The target is glutamyl-tRNA amidotransferase from Guyparkeria.

Target sequence: MSTIKARLTADMKTAMKGGEKSRLATIRMLISAIKQREIDERRDVSDDEAMAILTKQAKQRRESIAQYESAGRDDLKAVEEAELAIIETYLPQPLSAEEIEAAVAEIIAAEQASDLSQMGAVMKAARERLAGRADMAVVSQVVRNRLSA

Starting minibinder sequence: SPLEEGLETLLDYYQTQFTRRIILLVVEFPIRGEEIREAAERGEPDYRRDKRKLRESFIRDVKQAIADYEGAMERVIAYFARAMQ

A model of the two together, with the target as the first chain:
Amino acid sequence: MSTIKARLTADMKTAMKGGEKSRLATIRMLISAIKQREIDERRDVSDDEAMAILTKQAKQRRESIAQYESAGRDDLKAVEEAELAIIETYLPQPLSAEEIEAAVAEIIAAEQASDLSQMGAVMKAARERLAGRADMAVVSQVVRNRLSA
Amino acid sequence: SPLEEGLETLLDYYQTQFTRRIILLVVEFPIRGEEIREAAERGEPDYRRDKRKLRESFIRDVKQAIADYEGAMERVIAYFARAMQ
Repeated sequence: MSTIKARLTADMKTAMKGGEKSRLATIRMLISAIKQREIDERRDVSDDEAMAILTKQAKQRRESIAQYESAGRDDLKAVEEAELAIIETYLPQPLSAEEIEAAVAEIIAAEQASDLSQMGAVMKAARERLAGRADMAVVSQVVRNRLSA
Repeated sequence: SPLEEGLETLLDYYQTQFTRRIILLVVEFPIRGEEIREAAERGEPDYRRDKRKLRESFIRDVKQAIADYEGAMERVIAYFARAMQ
């Protein structure tokens, strides 16, 4: 069983016990989306597949939010926003600019880097540590700034 | 039973996805109609043709949502019918 499936199953039980009806409905929807893939493929999904499914679910909510906003339907938009917030708790959270600065500083220190000749090593470590959570173009600029100071 | 609960949950999931798809189409249709009217007021493309194409695409998209829903239901029912044997 994938780690994401295990988390969803455990959280479903917690939401049931806590009477959290909206959260429970969203979690059941995510479990069902994964089950649909398992039925279609006739096998368990991997963690990578489960992540992709949840990412698609989040994308669909963002598209609906934009449409309901342009239609002035704040009531429908709010429902989608609540579900998106729950889905995002299972996905890697993007790093803030402050978090990127801190992470780059840690990587530079760990690599003992002091100038631009070492940027390649720093970026390799940054990709390994930050990929999927930060725009690597932003990371590259932060690294360049710190190594040229 | 766990099997029956699994079937009910998945059927509810598809019904919900279908309903959401229909709601988005119904919300989007008057917005697209307004955009076509505004473009015509600016002297842009053929208003009557664009309105006709909008209606045709809306009908097509609703029919596709129904077909997708029916196909999904058939697959789920077949899966659980075999599991019950």

All structures and binding effects described here come from computation, and none has been measured in an experiment.

The first variant carries R20W. In the starting design, which serves as the parent, Arg20 on the binder's first helix forms salt bridges with target Glu80 and Glu83 while lying near the like-charged target Arg61. Predicted affinity falls sharply, and the variant has no reliable placement on the target. The likely reason is that a bulky, neutral indole cannot replace a positive charge paired with two carboxylates.

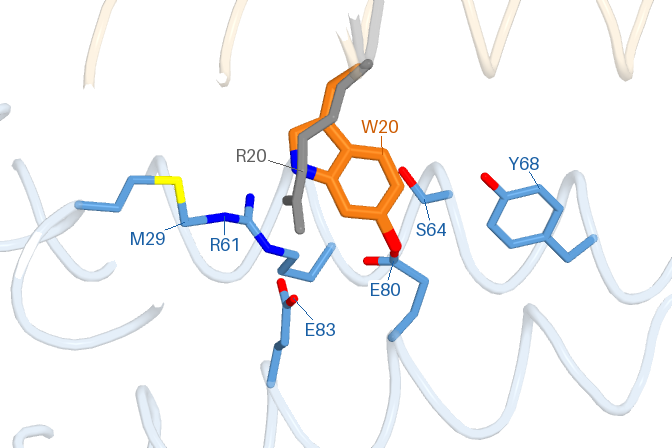
R20W, with the old side chain in gray, the new one in orange, and target residues including Arg61, Glu80 and Glu83 in blue. The close-ups each come from a single predicted structure, whose polar contacts are dashed; the discussion ignores those that don't recur across predictions.

I23V removes one carbon from binder Ile23, a first-helix residue that rests against target Tyr68. The variant ranks about level with the parent. Val23 only grazes target Tyr68 and Leu76, so close packing at this position seems to contribute little. Ile23 stays.

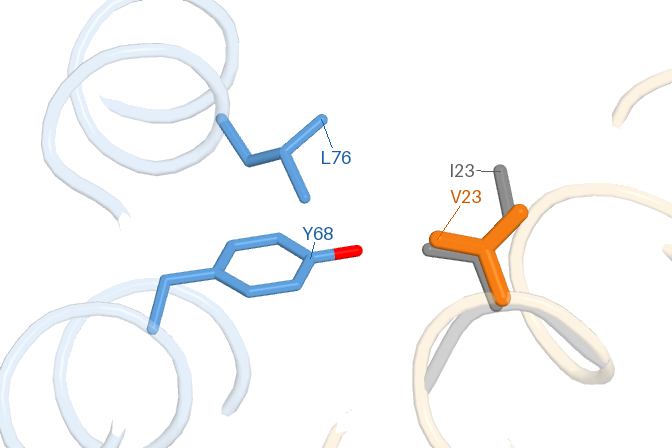
I23V beside target Tyr68 and Leu76.

R20W is now paired with L24E. Binder Arg20 bridges to target Glu80 and Glu83, and Leu24, a helical turn along, lies against target Ser64, Gln67 and Tyr68. The pair underperforms badly in silico, leaving no trustworthy binding geometry. Glutamate may be a poor fit where leucine packs, but R20W alone already causes a large loss, so the effect of L24E cannot be separated.

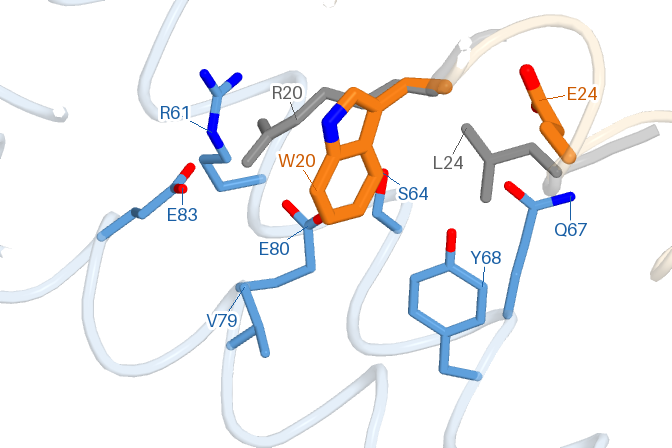
R20W and L24E laid onto the parent's pose, near target Ser64, Gln67, Tyr68, Glu80 and Glu83.

On the binder's second helix, Y79K replaces a tyrosine that leans on target Ile39. The modelled interaction gets weaker, and the position of Lys79 relative to the target is uncertain. An aromatic ring probably covers the hydrophobic isoleucine better than a slender, charged lysine can.

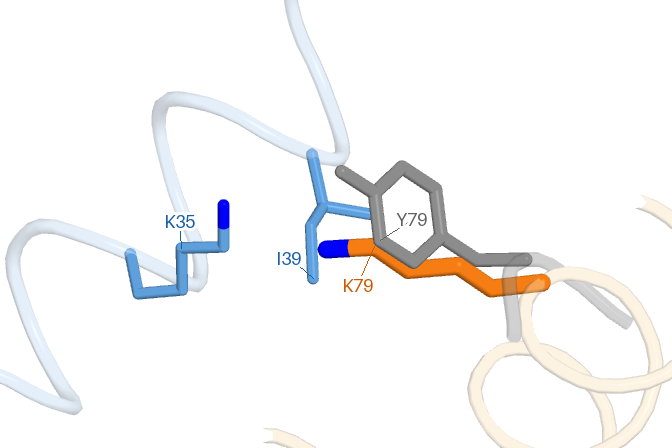
Y79K superimposed on the parent's pose, with target Lys35 and Ile39.

Combining R20W with Y79V alters both the binder arginine that pairs with target Glu80 and Glu83 and the tyrosine that covers target Ile39. This variant ranks far worse, with no dependable model of the complex. Valine may be too short to reach Ile39, although the loss of Arg20 could account for the result by itself.

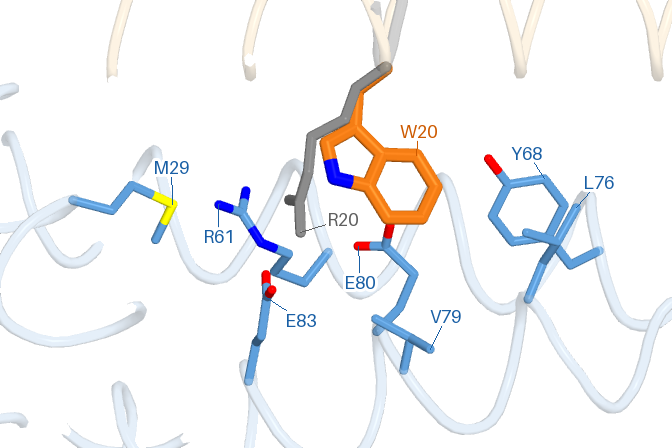
The R20W site of the double variant on the parent's pose, with target Arg61, Tyr68, Glu80 and Glu83.

R75E reverses the charge of binder Arg75, a second-helix residue in marginal contact with target Asp40. Predicted affinity falls. The docking is too uncertain to assign new contacts, but repulsion between glutamate and aspartate is a plausible cause, since charges act on each other even without tight packing.

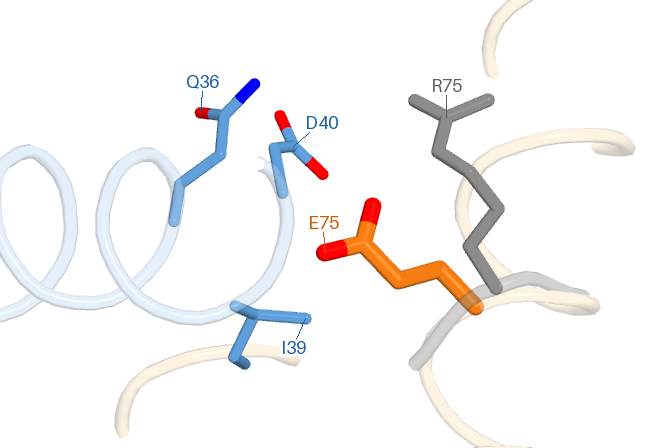
R75E placed on the parent's pose, near target Gln36, Ile39 and Asp40.

Back on the first helix, L10P replaces a leucine that sits against target Ser32 and Lys35. The variant underperforms the parent in silico and finds no well-defined position on the target. Proline lacks the backbone NH needed for helical hydrogen bonding, so it may distort the helix as well as give up leucine's reach.

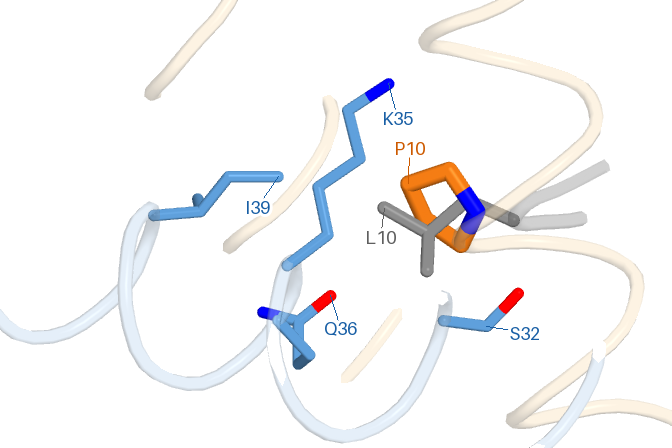
L10P facing target Ser32, Lys35, Gln36 and Ile39.

R20H and I23E are made together, at the binder arginine that engages target Glu80 and Glu83 and the isoleucine next to target Tyr68. The modelled interaction gets much weaker, and no credible bound arrangement emerges. Histidine is shorter than arginine and mostly uncharged, while glutamate puts a charge into a nonpolar contact. Either or both could be responsible.

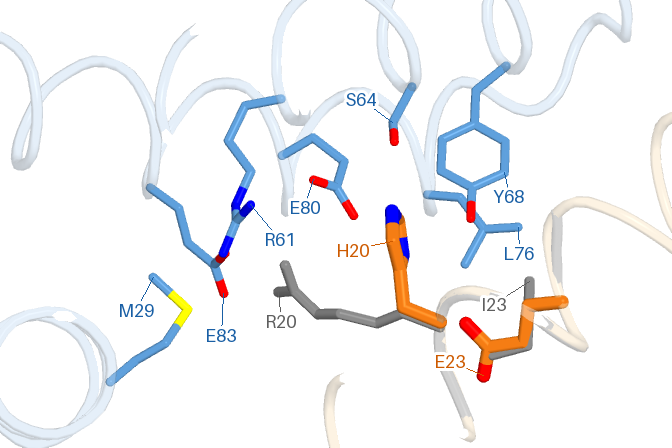
R20H and I23E overlaid on the parent's pose, with target Tyr68, Leu76, Glu80 and Glu83.

Q17R changes binder Gln17, which only brushes target Met29 from the first helix. Predicted affinity falls steeply, and the binder can no longer be placed with confidence. The faint original contact does not explain so large a loss; arginine's added length or charge may be hard to accommodate here.

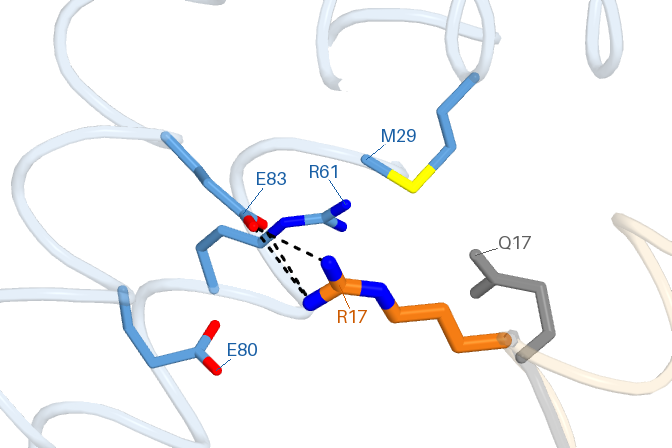
Q17R among target Met29, Arg61, Glu80 and Glu83.

L10M puts methionine in place of binder Leu10, which contacts target Ser32 and Lys35. The variant ranks far better and becomes the parent. Met10 keeps both contacts and adds target Gln36, while binder Tyr14 gains a hydrogen bond to that same glutamine. A longer, unbranched side chain probably follows the surface of this target helix more closely.

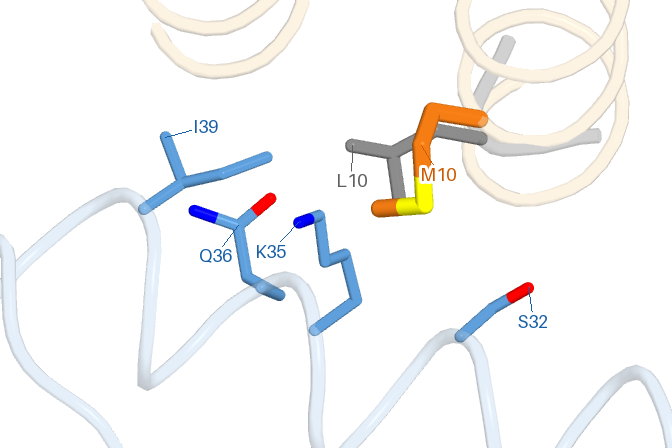
L10M alongside target Ser32, Lys35, Gln36 and Ile39.

M10Y exchanges that methionine, packed against target Ser32, Lys35 and Gln36, for tyrosine. The modelled interaction is much weaker than the new parent's, and the bound geometry is unresolved. Extra size alone does not seem to be what this site favors, and a broad, rigid ring may not fit where methionine can bend.

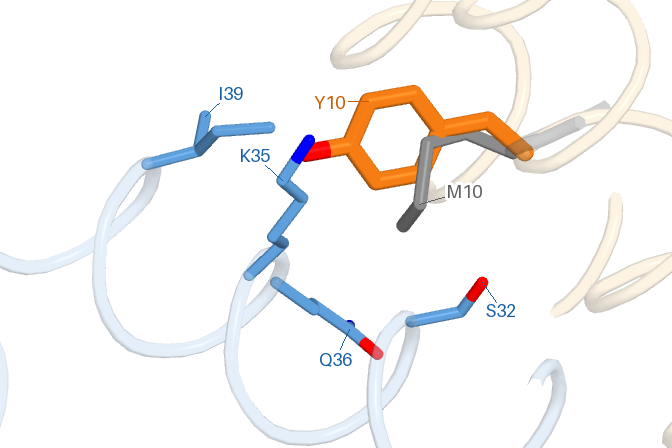
M10Y opposite target Ser32, Lys35, Gln36 and Ile39.

Y14L and I31V change two well-separated sites on the first helix. Binder Tyr14 packs against target Gln36 and hydrogen-bonds to it, and binder Ile31 rests on target Ala71. The pair outperforms the parent in silico, and both substitutions are carried forward. Leu14 makes only glancing contact with Gln36, without the hydrogen bond, while Val31 still meets Ala71. These contacts do not explain the gain, and neither substitution can be credited alone.

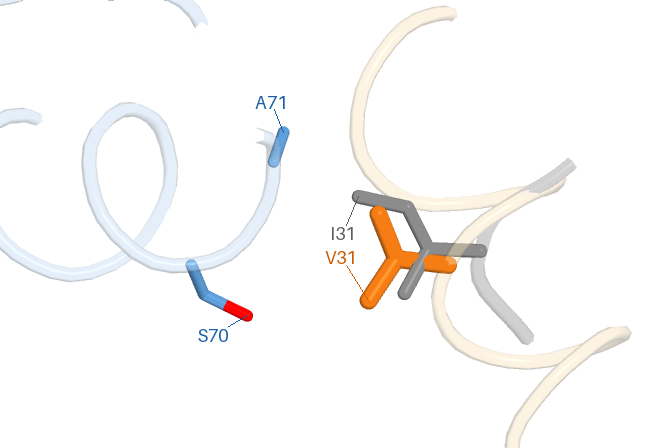
The I31V site of the double variant, with target Ser70 and Ala71.

R20H is next made by itself, at the binder arginine that still forms salt bridges with target Glu80 and Glu83. It ranks worse, so Arg20 stays. His20 touches Glu80 and hydrogen-bonds to it, but no longer engages Glu83. Two like-charge pairings also disappear, binder Arg20 with target Arg61 and binder Arg82 with target Arg42. That relief apparently cannot make up for the lost salt bridges.

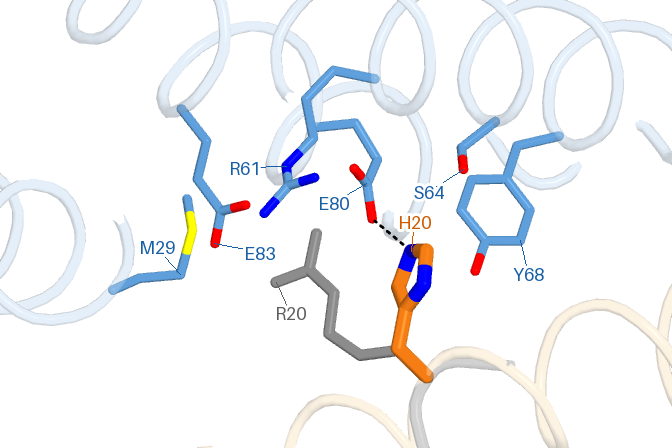
R20H near target Arg61, Glu80 and Glu83.

Y13Q replaces binder Tyr13, whose ring in this parent extends from the first helix over target Met29, Ser32, Ala33 and Gln36. Predicted affinity is essentially unchanged, and the parent is retained. Gln13 keeps the contacts with Met29 and Ser32, which suggests that the ring's wider coverage is dispensable.

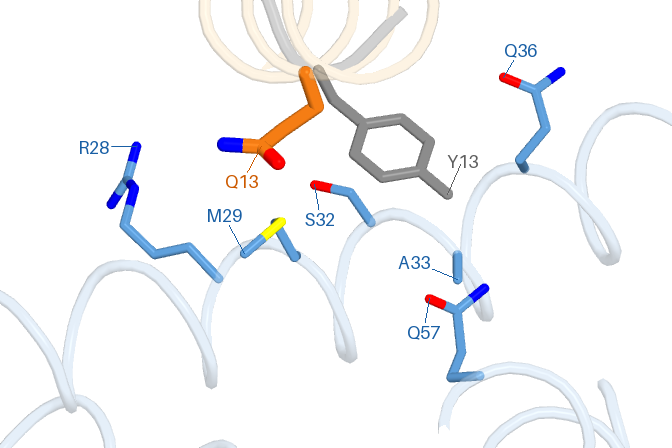
Y13Q with target Met29, Ser32, Ala33 and Gln36.

E28M alters binder Glu28, a first-helix residue that at this stage only skims target Gln67. The modelled interaction gets stronger, and this variant becomes the parent. Met28 packs against Gln67. A flexible, nonpolar chain can probably lie along the glutamine's methylene groups without the cost of stripping water from a carboxylate.

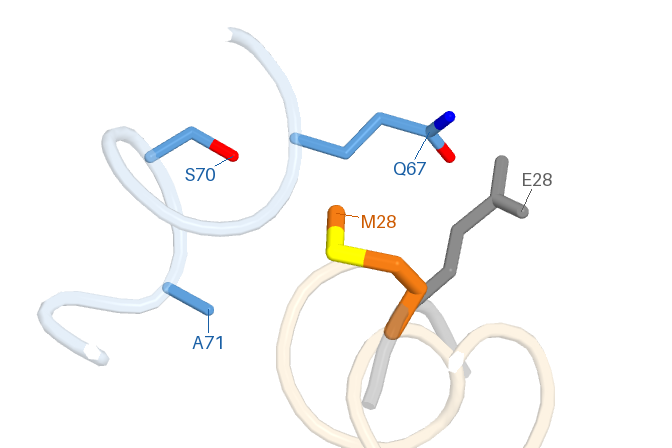
E28M next to target Gln67, Ser70 and Ala71.

P2D and Q17M come as a pair. Binder Pro2, at the start of the first helix, has no persistent target contact, and Gln17 lightly touches target Met29. The ranking hardly moves, and neither substitution is kept. Asp2 likewise finds no steady partner, and Met17 is just as marginal against Met29, consistent with an interface that has changed little.

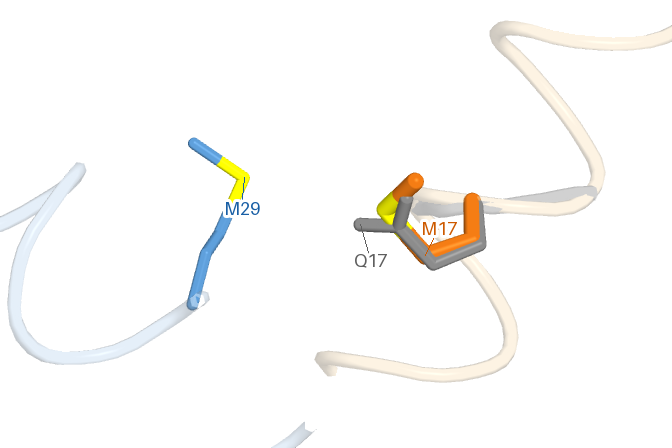
The Q17M site of the double variant, beside target Met29.

Y13F removes the hydroxyl from binder Tyr13, which now lies over target Met29, Ser32 and Ala33. The variant performs on a par with the parent in silico, so Tyr13 remains. Phe13 holds those contacts and also reaches target Gln36. Taken with Y13Q, this suggests that neither the hydroxyl nor the ring is essential.

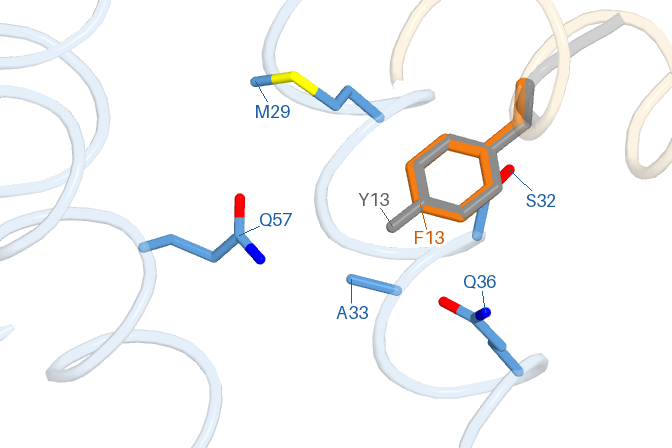
Y13F against target Met29, Ser32, Ala33 and Gln36.

The best design overall carries L10M, Y14L, E28M and I31V. It ranks far better than the starting design, and its interface is predicted with confidence.

Final sequence: SPLEEGLETMLDYLQTQFTRRIILLVVMFPVRGEEIREAAERGEPDYRRDKRKLRESFIRDVKQAIADYEGAMERVIAYFARAMQ

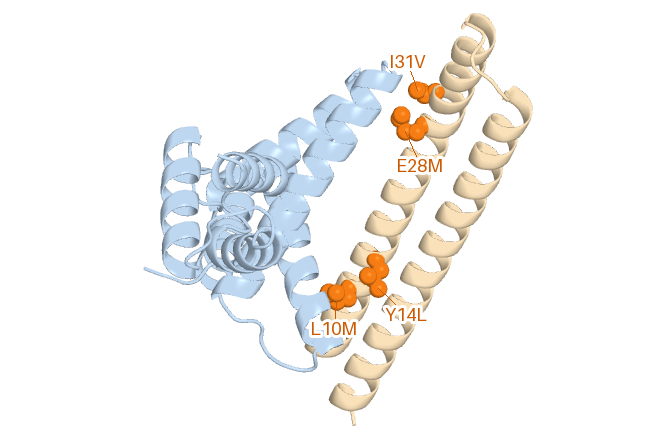
The whole final complex, with the target in pale blue, the binder in pale orange, and side chains that differ from the start as orange spheres.

The predictions favor a binder that combines specific charge pairing with adaptable nonpolar packing, mostly along its first helix. Position 20 calls for arginine, whose long, positive side chain reaches target Glu80 and Glu83 despite the nearby Arg61. Methionine is preferred at binder position 10, where it lies across target Ser32, Lys35, Gln36 and Ile39 in the final model, and at position 28, against target Gln67.

Around that second methionine, binder Leu24 and Val27 cover target Tyr68, binder Val31 meets target Ala71, and binder Arg32 hydrogen-bonds to target Gln67, though none of these is tested alone. Leu14 and Val31 are favored as a pair. On the second helix, the models prefer the positive Arg75, which ends up in a salt bridge with target Asp40, and the aromatic Tyr79, which covers target Ile39 and hydrogen-bonds to target Lys35. Other binder sites are more permissive: position 13 accepts tyrosine, phenylalanine or glutamine over target Met29 and Ser32, and position 23 accepts isoleucine or valine.

For predicted affinity, the binder substitutions to avoid are tryptophan or histidine at position 20, proline or tyrosine at 10, arginine at 17, glutamate at 75 and lysine at 79.